Nanobody mutations against the flavoprotein FprA

The chemical problem at this site was to fit a binder to a surface that mixed opposite charges with exposed backbone and small nonpolar patches. A loop rich in lysine and glycine ran beside helices bearing acidic and basic side chains, so a charge that suited one spot could be repelled close by. The target was type A flavoprotein FprA from Syntrophoarchaeum, possibly a single domain of it, and the binder was a 113-residue nanobody.

Target sequence: MTKVLVVYYSRTKNTERMAEAIAEGVESAGSEAILKSVYSVNNDDVLAADAIIAGTPTQNKRVPSKMMSFINGLNDLELDGKLGASFGSYGWSGEAVGILNSELEKIGIKLAGKGLRIKRTPKDKDLDRCRELGRTVVEAAS

Starting nanobody: EVQLVESGGGVVQPGGSLRLSCVASRIDVEDSTIAWYRQTPGNQRDWLATILLRGHTAYADSVKGRFTVSRDNAKNTVYLQMNSLRPEDTALYYCRDVDTGYWGQGTLVTVSS

Predicted complex (target, then binder):
Amino acid sequence: MTKVLVVYYSRTKNTERMAEAIAEGVESAGSEAILKSVYSVNNDDVLAADAIIAGTPTQNKRVPSKMMSFINGLNDLELDGKLGASFGSYGWSGEAVGILNSELEKIGIKLAGKGLRIKRTPKDKDLDRCRELGRTVVEAAS
Amino acid sequence: EVQLVESGGGVVQPGGSLRLSCVASRIDVEDSTIAWYRQTPGNQRDWLATILLRGHTAYADSVKGRFTVSRDNAKNTVYLQMNSLRPEDTALYYCRDVDTGYWGQGTLVTVSS
């Protein structure tokens, strides 16, 4: 059974709502979703996962430092062959998702796409896209 | 907006082969994750194969070894080569751009003796 880690940083619940929908999508595709905030995730969660979906809001055109610390810590792990994806909410420009995607690829994680960005509060259609992302990752991790 | 157009479907005998094409516009397949699905009447779409941004591929167990996904960046086209076709492969076949969620219109494949 494929195991998917959904790890997120969220300040206003927008990215957290996206993460929850992604986890729903993972489970609807028949795989186990491990949903953790960046404050609660550990190396065992990462190592056990076949795929890692990381989420962050954009603040001042950057990835928040707590999410970057998590990502930087991944360099100490053997993650070759794992699949990855990124997601997040943004107010205006949304650069953090692309930066996160690039950082995951530098680590050796295969990217499932360019990342899912949602402007401001996710609406029902946006949450459907999040569920689709979860399903797509399960499919591509085979 | 994104457009995906499938073609190459048709009627073929069991054991035969077909190559489906998915021609994209307003996205570059080189920088996209494209997946193939199929659907039989009354059922949900089943995932078959994906080609990722960097060309790595993944396949559903039901088609592994028989189907191959590939792309031609110059033609902005993704292909699904289907070999050793069986009657249960009869379906409407779709490609999908993962990043945007857009679907093609579908191309019908019928495998019958």
């Amino acid at each position: 059974m494929t195991k998917v880690l959904v790890v997120y940083y969220s300040r206003t619940k927008n990215t957290e709502r996206m993460a929850e929908a992604i986890a729903e999508g993972v489970e609807s595709a028949g795989s186990e979703a491990i949903l953790k905030s960046v404050y609660s995730v550990n190396n065992d969660d990462v190592l056990a996962a076949d795929a890692i979906i990381a989420g962050t809001p954009t603040q001042n055109k950057r990835v928040p430092s707590k999410m970057m610390s998590f990502i930087n810590g991944l360099n100490d792990l053997e993650l070759d062959g794992k699949l990855g994806a990124s997601f997040g909410s943004y107010g205006w420009s949304g650069e953090a998702v692309g930066i996160l995607n690039s950082e995951l690829e530098k680590i050796g994680i295969k990217l499932a796409g360019k990342g899912l960005r949602i402007k401001r509060t996710p609406k029902d259609k946006d949450l459907d896209r999040c569920r689709e992302l979860g399903r797509t990752v399960v499919e591509a991790a085979s | 907006e994104v457009q995906l157009v499938e073609s190459g479907g048709g009627v073929v005998q069991p054991g035969g082969s077909l190559r489906l094409s998915c021609v994209a516009s307003r996205i570059d397949v080189e920088d996209s994750t494209i997946a193939w699905y199929r659907q039989t009447p009354g059922n949900q779409r089943d995932w078959l194969a994906t080609i990722l941004l960097r060309g790595h591929t993944a396949y559903a167990d039901s088609v592994k070894g028989r189907f191959t996904v590939s792309r031609d960046n110059a033609k902005n086209t993704v292909y699904l080569q289907m070999n050793s076709l069986r009657p249960e492969d009869t379906a409407l076949y779709y490609c999908r751009d993962v990043d945007t969620g857009y679907w093609g219109q579908g191309t019908l494949v019928t495998v019958s003796s």

Residues were numbered sequentially along each chain, with no antibody numbering scheme. All structures and binding effects here were computed, and would need experiments to confirm them.

In the starting model, the binder's CDR1 and CDR3 hydrogen bonded to the target loop around A112 and K114, while CDR2 lay across target E105, K110 and L111. CDR3 also reached the target helix carrying R129, E132 and T136, and binder framework residues Y37 and W47 met target E139. Each mutant was compared with the baseline, meaning the best design up to that point.

1. Binding to the target under D99E was predicted to be severely impaired. In CDR3, binder D99 had rested against target G113 and K114, hydrogen bonding to the K114 backbone and, through its own backbone, to target R129. The mutant could not be placed on the target with confidence. Glutamate kept the charge but added a methylene, which this version of the interface may have been unable to accommodate. The starting design remained the baseline.

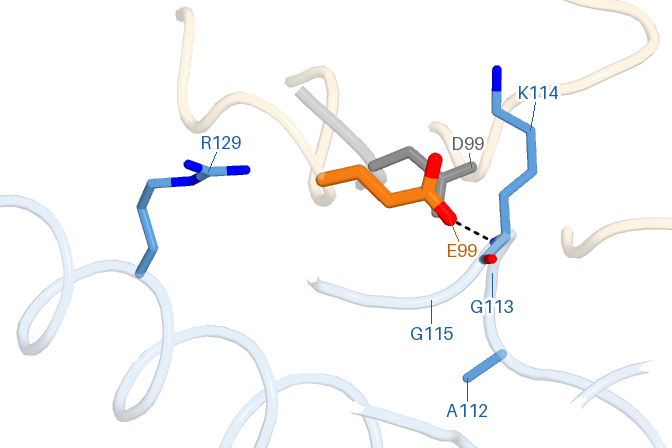
Binder mutation D99E near target G113, K114 and R129, with the old side chain in gray, the new one in orange and target residues in blue. Throughout, dashed lines are the polar contacts of just the one model drawn; only those that persist from model to model count as bonds in the text.

2. For binding to the target, H56D was predicted to be beneficial. This CDR2 position touched target K110 both as histidine and as aspartate, so the contacts alone did not explain the gain. A carboxylate was plausibly a better neighbour for the positive lysine than a mostly neutral imidazole. H56D was carried into the baseline.

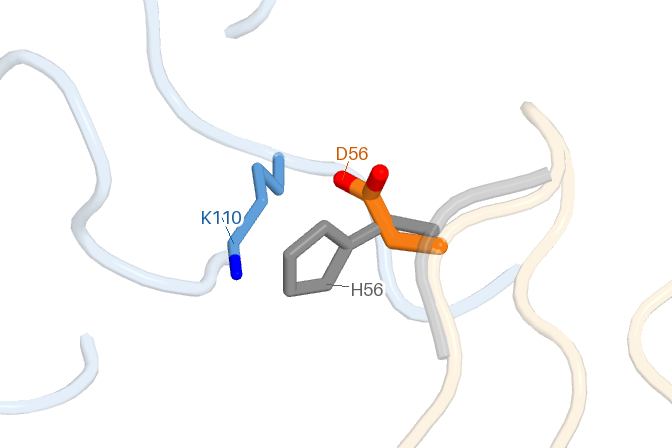
Binder mutation H56D beside target K110.

3. Change: D99E, now with D56 present. Predicted effect on the binder's hold on the target: much looser. Binder E99 kept the hydrogen bond to the target K114 backbone, but lost aspartate's packing against G113 and K114 and the backbone bond to target R129. The longer side chain apparently reached one partner at the expense of the others here. D99 was retained.

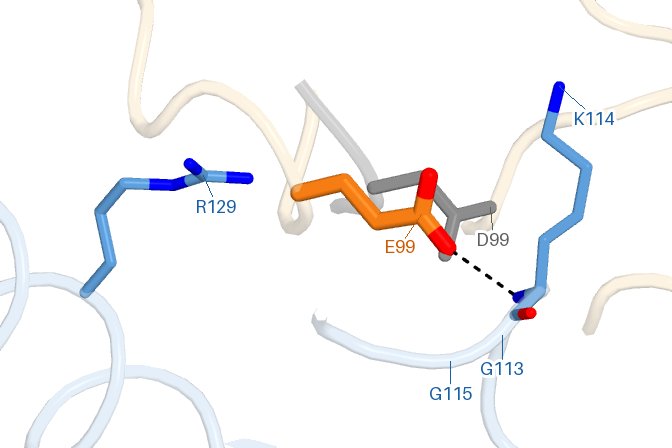
Binder mutation D99E with target G113, K114, G115 and R129.

4. Under the R54K variant, interaction with the target was predicted to be disfavoured. Arginine and lysine at this CDR2 position both formed a salt bridge with target E105, leaving no clear explanation in the contacts. Arginine's flat guanidinium, with its several hydrogen-bond donors, may have suited the carboxylate better than lysine's ammonium group. R54 stayed.

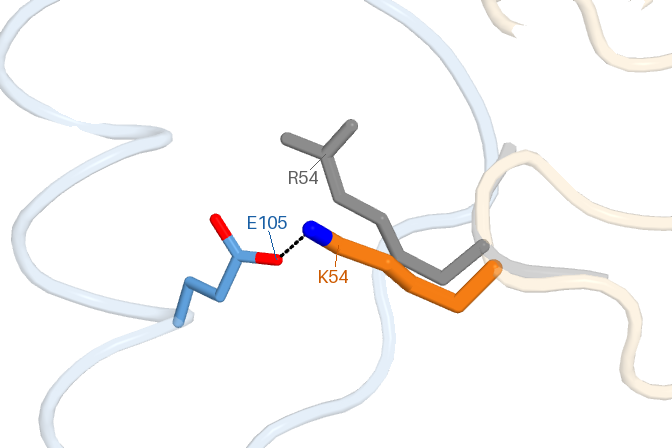
Binder mutation R54K opposite target E105.

5. Introduced into the binder, D56Y gave a predicted affinity that was compromised. Tyrosine still lay against target K110, but binder L53 lost its contact with target K114. Like histidine, tyrosine offered the lysine a ring without a negative charge, which supported the inference that charge mattered more than bulk here. The baseline kept D56.

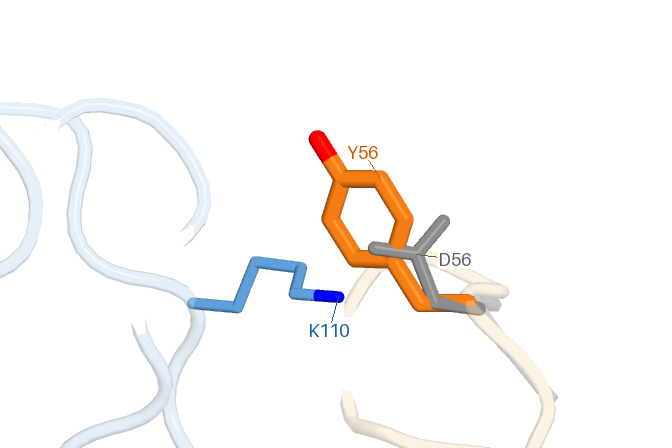
Binder mutation D56Y next to target K110.

6. Under D56H and G101I together, predicted binding to the target was worse. The restored histidine still touched target K110. In CDR3, glycine had only grazed target R129, whereas isoleucine lay against D128 and R129, and binder Y102 gained a hydrogen bond to target K125. However, binder D31 and D99 lost their hydrogen bonds to target K114, and D99 left G113. Undoing H56D probably contributed, given mutant 2, but the effect of G101I could not be separated. Neither mutation was kept.

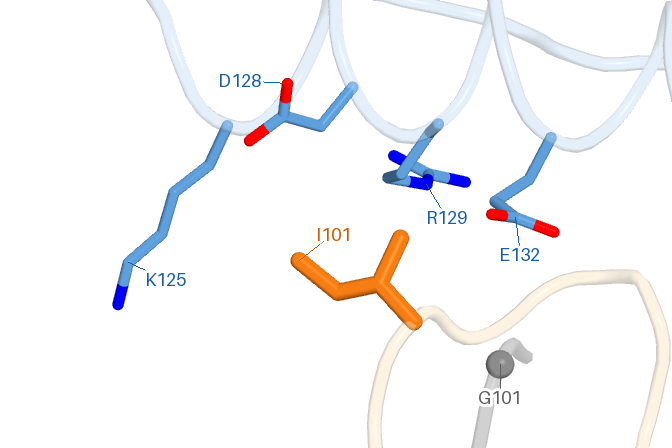
Binder mutation G101I with target K125, D128, R129 and E132.

7. Binding to the target under T33G and G101I was predicted to be improved. In CDR1, threonine had touched target A112 and hydrogen bonded to its backbone, while glycine hardly reached it. Binder I101 lay against target D128, R129 and E132. Binder L52 gained contacts with target K110 and A112, and L53 formed a backbone-to-backbone hydrogen bond with target L111. These gains came despite the loss of the backbone bonds from binder D31 to target K114 and from D99 to R129, and of binder W47's contact with target S142.

Removing threonine may have let CDR2 settle against the loop while isoleucine covered the aliphatic parts of the helix side chains, although neither mutation was tested alone. Both entered the baseline.

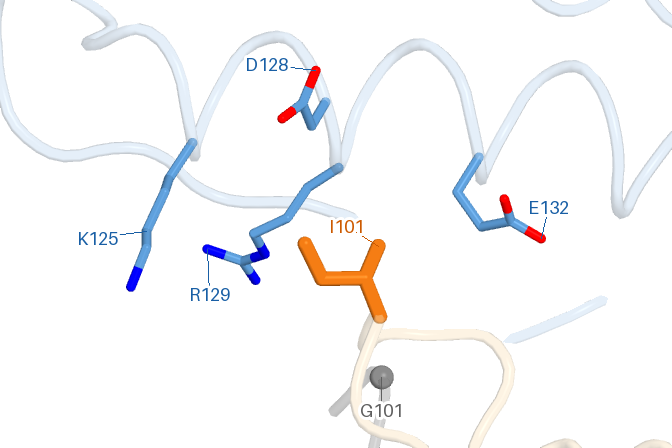
Binder mutation G101I alongside target K125, D128, R129 and E132.

8. For binding to the target, L52W was predicted to be strongly detrimental. Binder L52, in CDR2, had nestled among target L83, K110 and A112, and the tryptophan mutant yielded no reliable bound arrangement. The rigid indole was probably too large for a space that fitted leucine. L52 was retained.

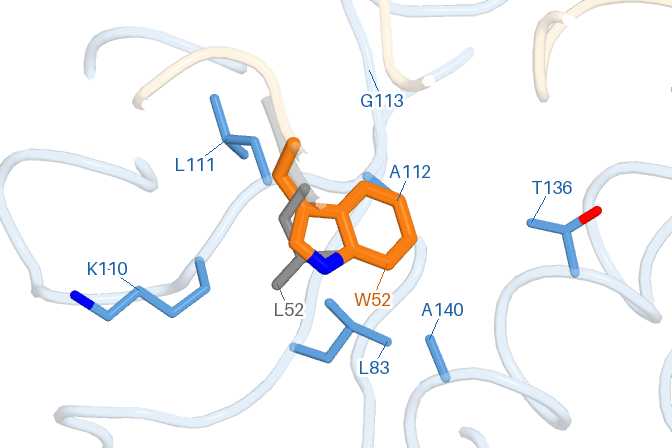
Binder mutation L52W amid target L83, K110, L111 and A112.

9. Change: I101E. Predicted effect on the binder's hold on the target: looser. Isoleucine had spanned target D128, R129 and E132, but glutamate touched only R129 and formed no salt bridge with it. Binder W47 regained target S142 without making up the difference. The arginine's acidic neighbours likely made this a poor place for another carboxylate. I101 stayed.

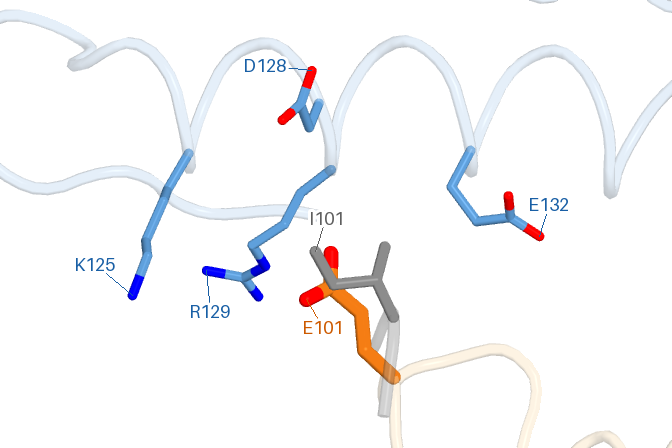
Binder mutation I101E facing target D128, R129 and E132.

10. Under the variant combining S32G and G33L, interaction with the target was predicted to be disfavoured. In CDR1, serine's faint contact with target K114 disappeared, while leucine reached target A112 and T136. Binder D31 gained contact with target K114, L53 a backbone bond with A112, and D99 a salt bridge with R129. Against this, binder R96 lost its hydrogen bond to target T136, L52 left K110, and D99 left G113. Leucine may have crowded its neighbours, but the paired mutations left the cause uncertain. Both were discarded.

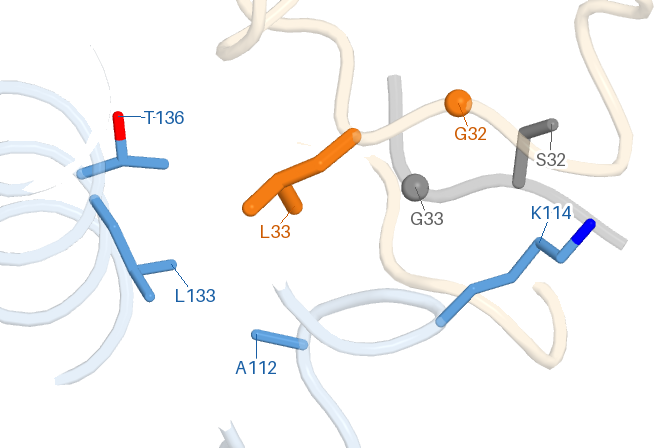
Binder mutations S32G and G33L with target A112, K114, L133 and T136.

11. Introduced together into the binder, L53S and V98Y gave a predicted affinity that was badly compromised. In CDR2, L53 had covered target L111 and G113 and made a backbone bond with L111, while V98 in CDR3 had rested on target T136. No dependable model of the mutant complex emerged. Lost nonpolar surface at position 53, excess bulk at position 98, or both could have been responsible. The baseline was unchanged.

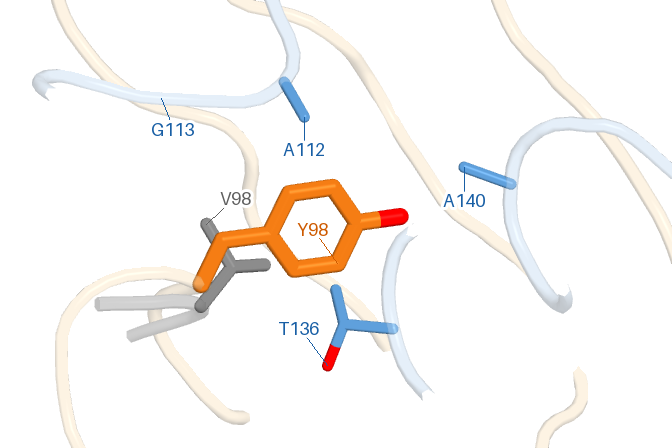
Binder mutation V98Y near target A112, G113, T136 and A140.

12. Under L52Y, predicted binding to the target was far worse. As with tryptophan, the binder could not be positioned confidently once leucine was taken from its place among target L83, K110 and A112. The two aromatic substitutions together suggested a recess shaped for a smaller aliphatic side chain. L52 was again kept.

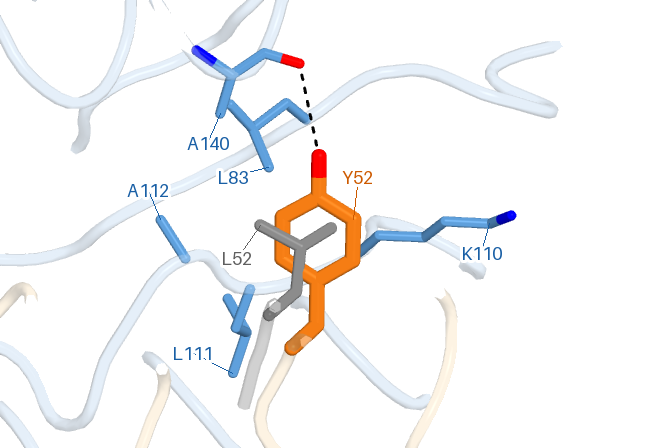
Binder mutation L52Y among target L83, K110, L111 and A112.

13. Binding to the target under L53F was predicted to be greatly impaired. Phenylalanine extended leucine's contacts with target L111 and G113 to include A112 and K114, but the backbone hydrogen bond to L111 was gone. Binder L52 also lost target L83 and K110, and R54 no longer lay closely against target E105. The ring seemed to gain its own contacts by displacing the rest of CDR2. L53 stayed.

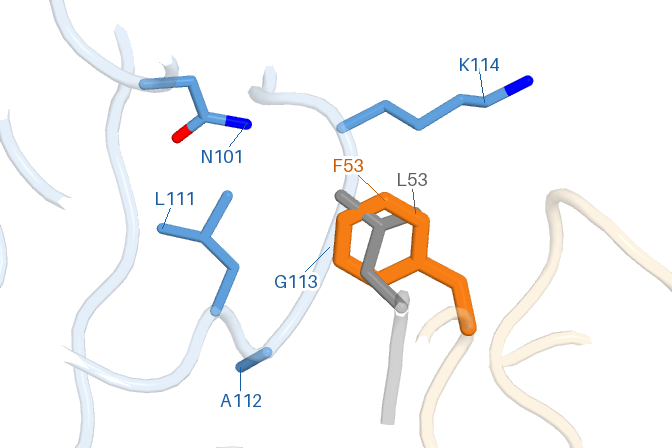
Binder mutation L53F along target L111, A112, G113 and K114.

14. For binding to the target, D99E on the baseline containing G33 and I101 was predicted to be beneficial. Glutamate gave up aspartate's packing and salt bridge with target K114, but touched G113 and G115, hydrogen bonded to the backbones of K114 and G115, and restored the bond from its own backbone to target R129. Binder V98 gained target A112, while L52 lost K110.

This reversed the outcomes of mutants 1 and 3. T33G and G101I, the only differences from mutant 3, had presumably shifted the fit so that the extra methylene became useful reach toward the loop's backbone amides. D99E joined the baseline.

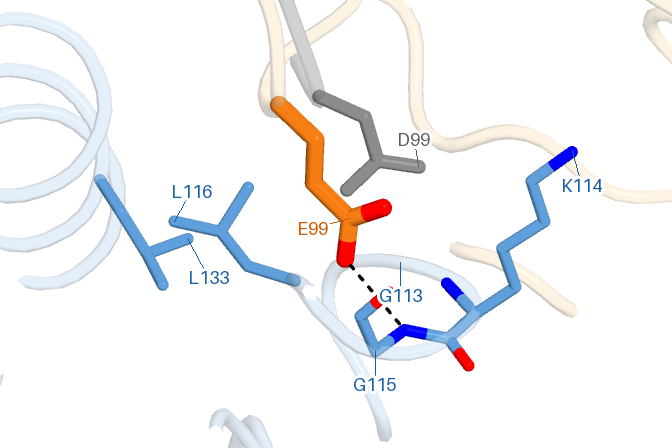
Binder mutation D99E beside target G113, K114, G115 and L116.

15. Change: R54Y. Predicted effect on the binder's hold on the target: much looser. Tyrosine still touched target E105 but could not form arginine's salt bridge. The salt bridge that binder D56 by now made with target K110 also vanished, as did binder V98's contact with target A112. Removing the charge appeared to cost more than exchanging it for lysine had, though the baselines differed. R54 was retained.

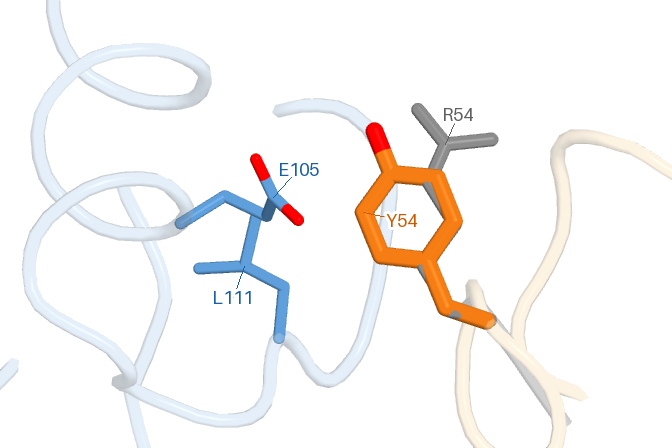
Binder mutation R54Y with target E105 and L111.

16. Under the A58I variant, interaction with the target was predicted to be essentially unaffected. Both side chains at this CDR2 position touched target A140. With isoleucine, binder W47 lost A140 and V98 lost target A112, so any benefit of the larger group may have been offset. The baseline kept A58.

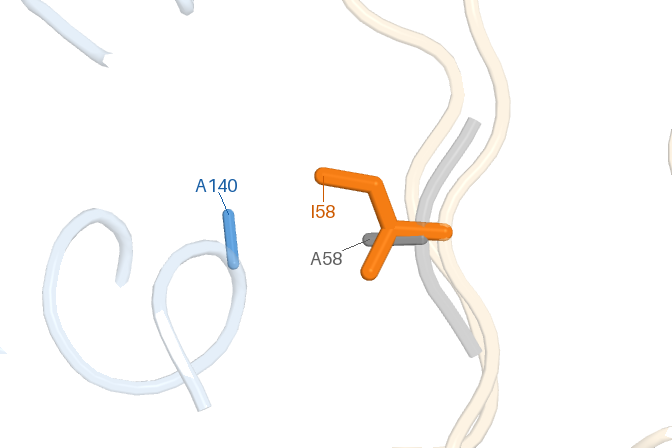
Binder mutation A58I against target A140.

17. Introduced into the binder alone, G33L gave a predicted affinity that was severely compromised. Glycine had only brushed target A112 and G113, whereas leucine pressed against A112 and T136. Binder L53 gained a backbone bond with target A112, V98 reached L133, and I101 reached K125. Yet binder W47 lost target A140, L53 lost K114 and, as in mutant 10, R96 lost its hydrogen bond to T136. A bulky side chain here probably forced the surrounding residues into a poorer fit. G33 stayed.

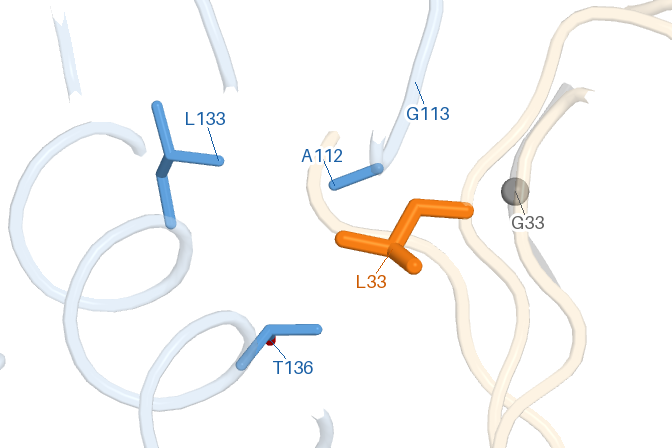
Binder mutation G33L with target A112, G113, L133 and T136.

The best design overall was mutant 14, which carried T33G, H56D, D99E and G101I. Its interface was modelled with confidence, and it was predicted to bind far better than the starting nanobody.

Final nanobody: EVQLVESGGGVVQPGGSLRLSCVASRIDVEDSGIAWYRQTPGNQRDWLATILLRGDTAYADSVKGRFTVSRDNAKNTVYLQMNSLRPEDTALYYCRDVETIYWGQGTLVTVSS

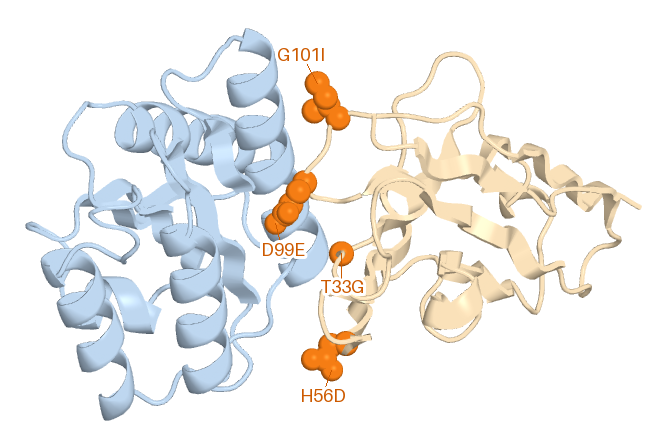
The whole final complex, with the target in pale blue, the binder in pale orange and the side chains that differ from the start as orange spheres.

For this target, the predictions favoured a close fit along its K110 to G115 loop, flanked by complementary charges. In the binder, that meant leucine at 52 against target L83 and A112, leucine at 53 with a backbone bond to target L111, arginine at 54 for target E105, and aspartate at 56 for target K110. Position 99 was best as an acidic residue bonded to the loop backbone, with glutamate preferred only once G33 and I101 were present. Along the target helix, nonpolar I101 suited D128 and R129, while position 58 accepted alanine or isoleucine against A140. Binder R96 held target E132 and T136, V98 touched A112 and T136, and Y37 and W47 met E139, although none of these four was varied alone.

The predictions argued against aromatic rings at binder positions 52, 53, 54 and 56, lysine at 54, glutamate at 101, and leucine in place of glycine at 33. Extra contacts from a larger side chain were generally not favoured when they came at the cost of neighbouring hydrogen bonds and packing.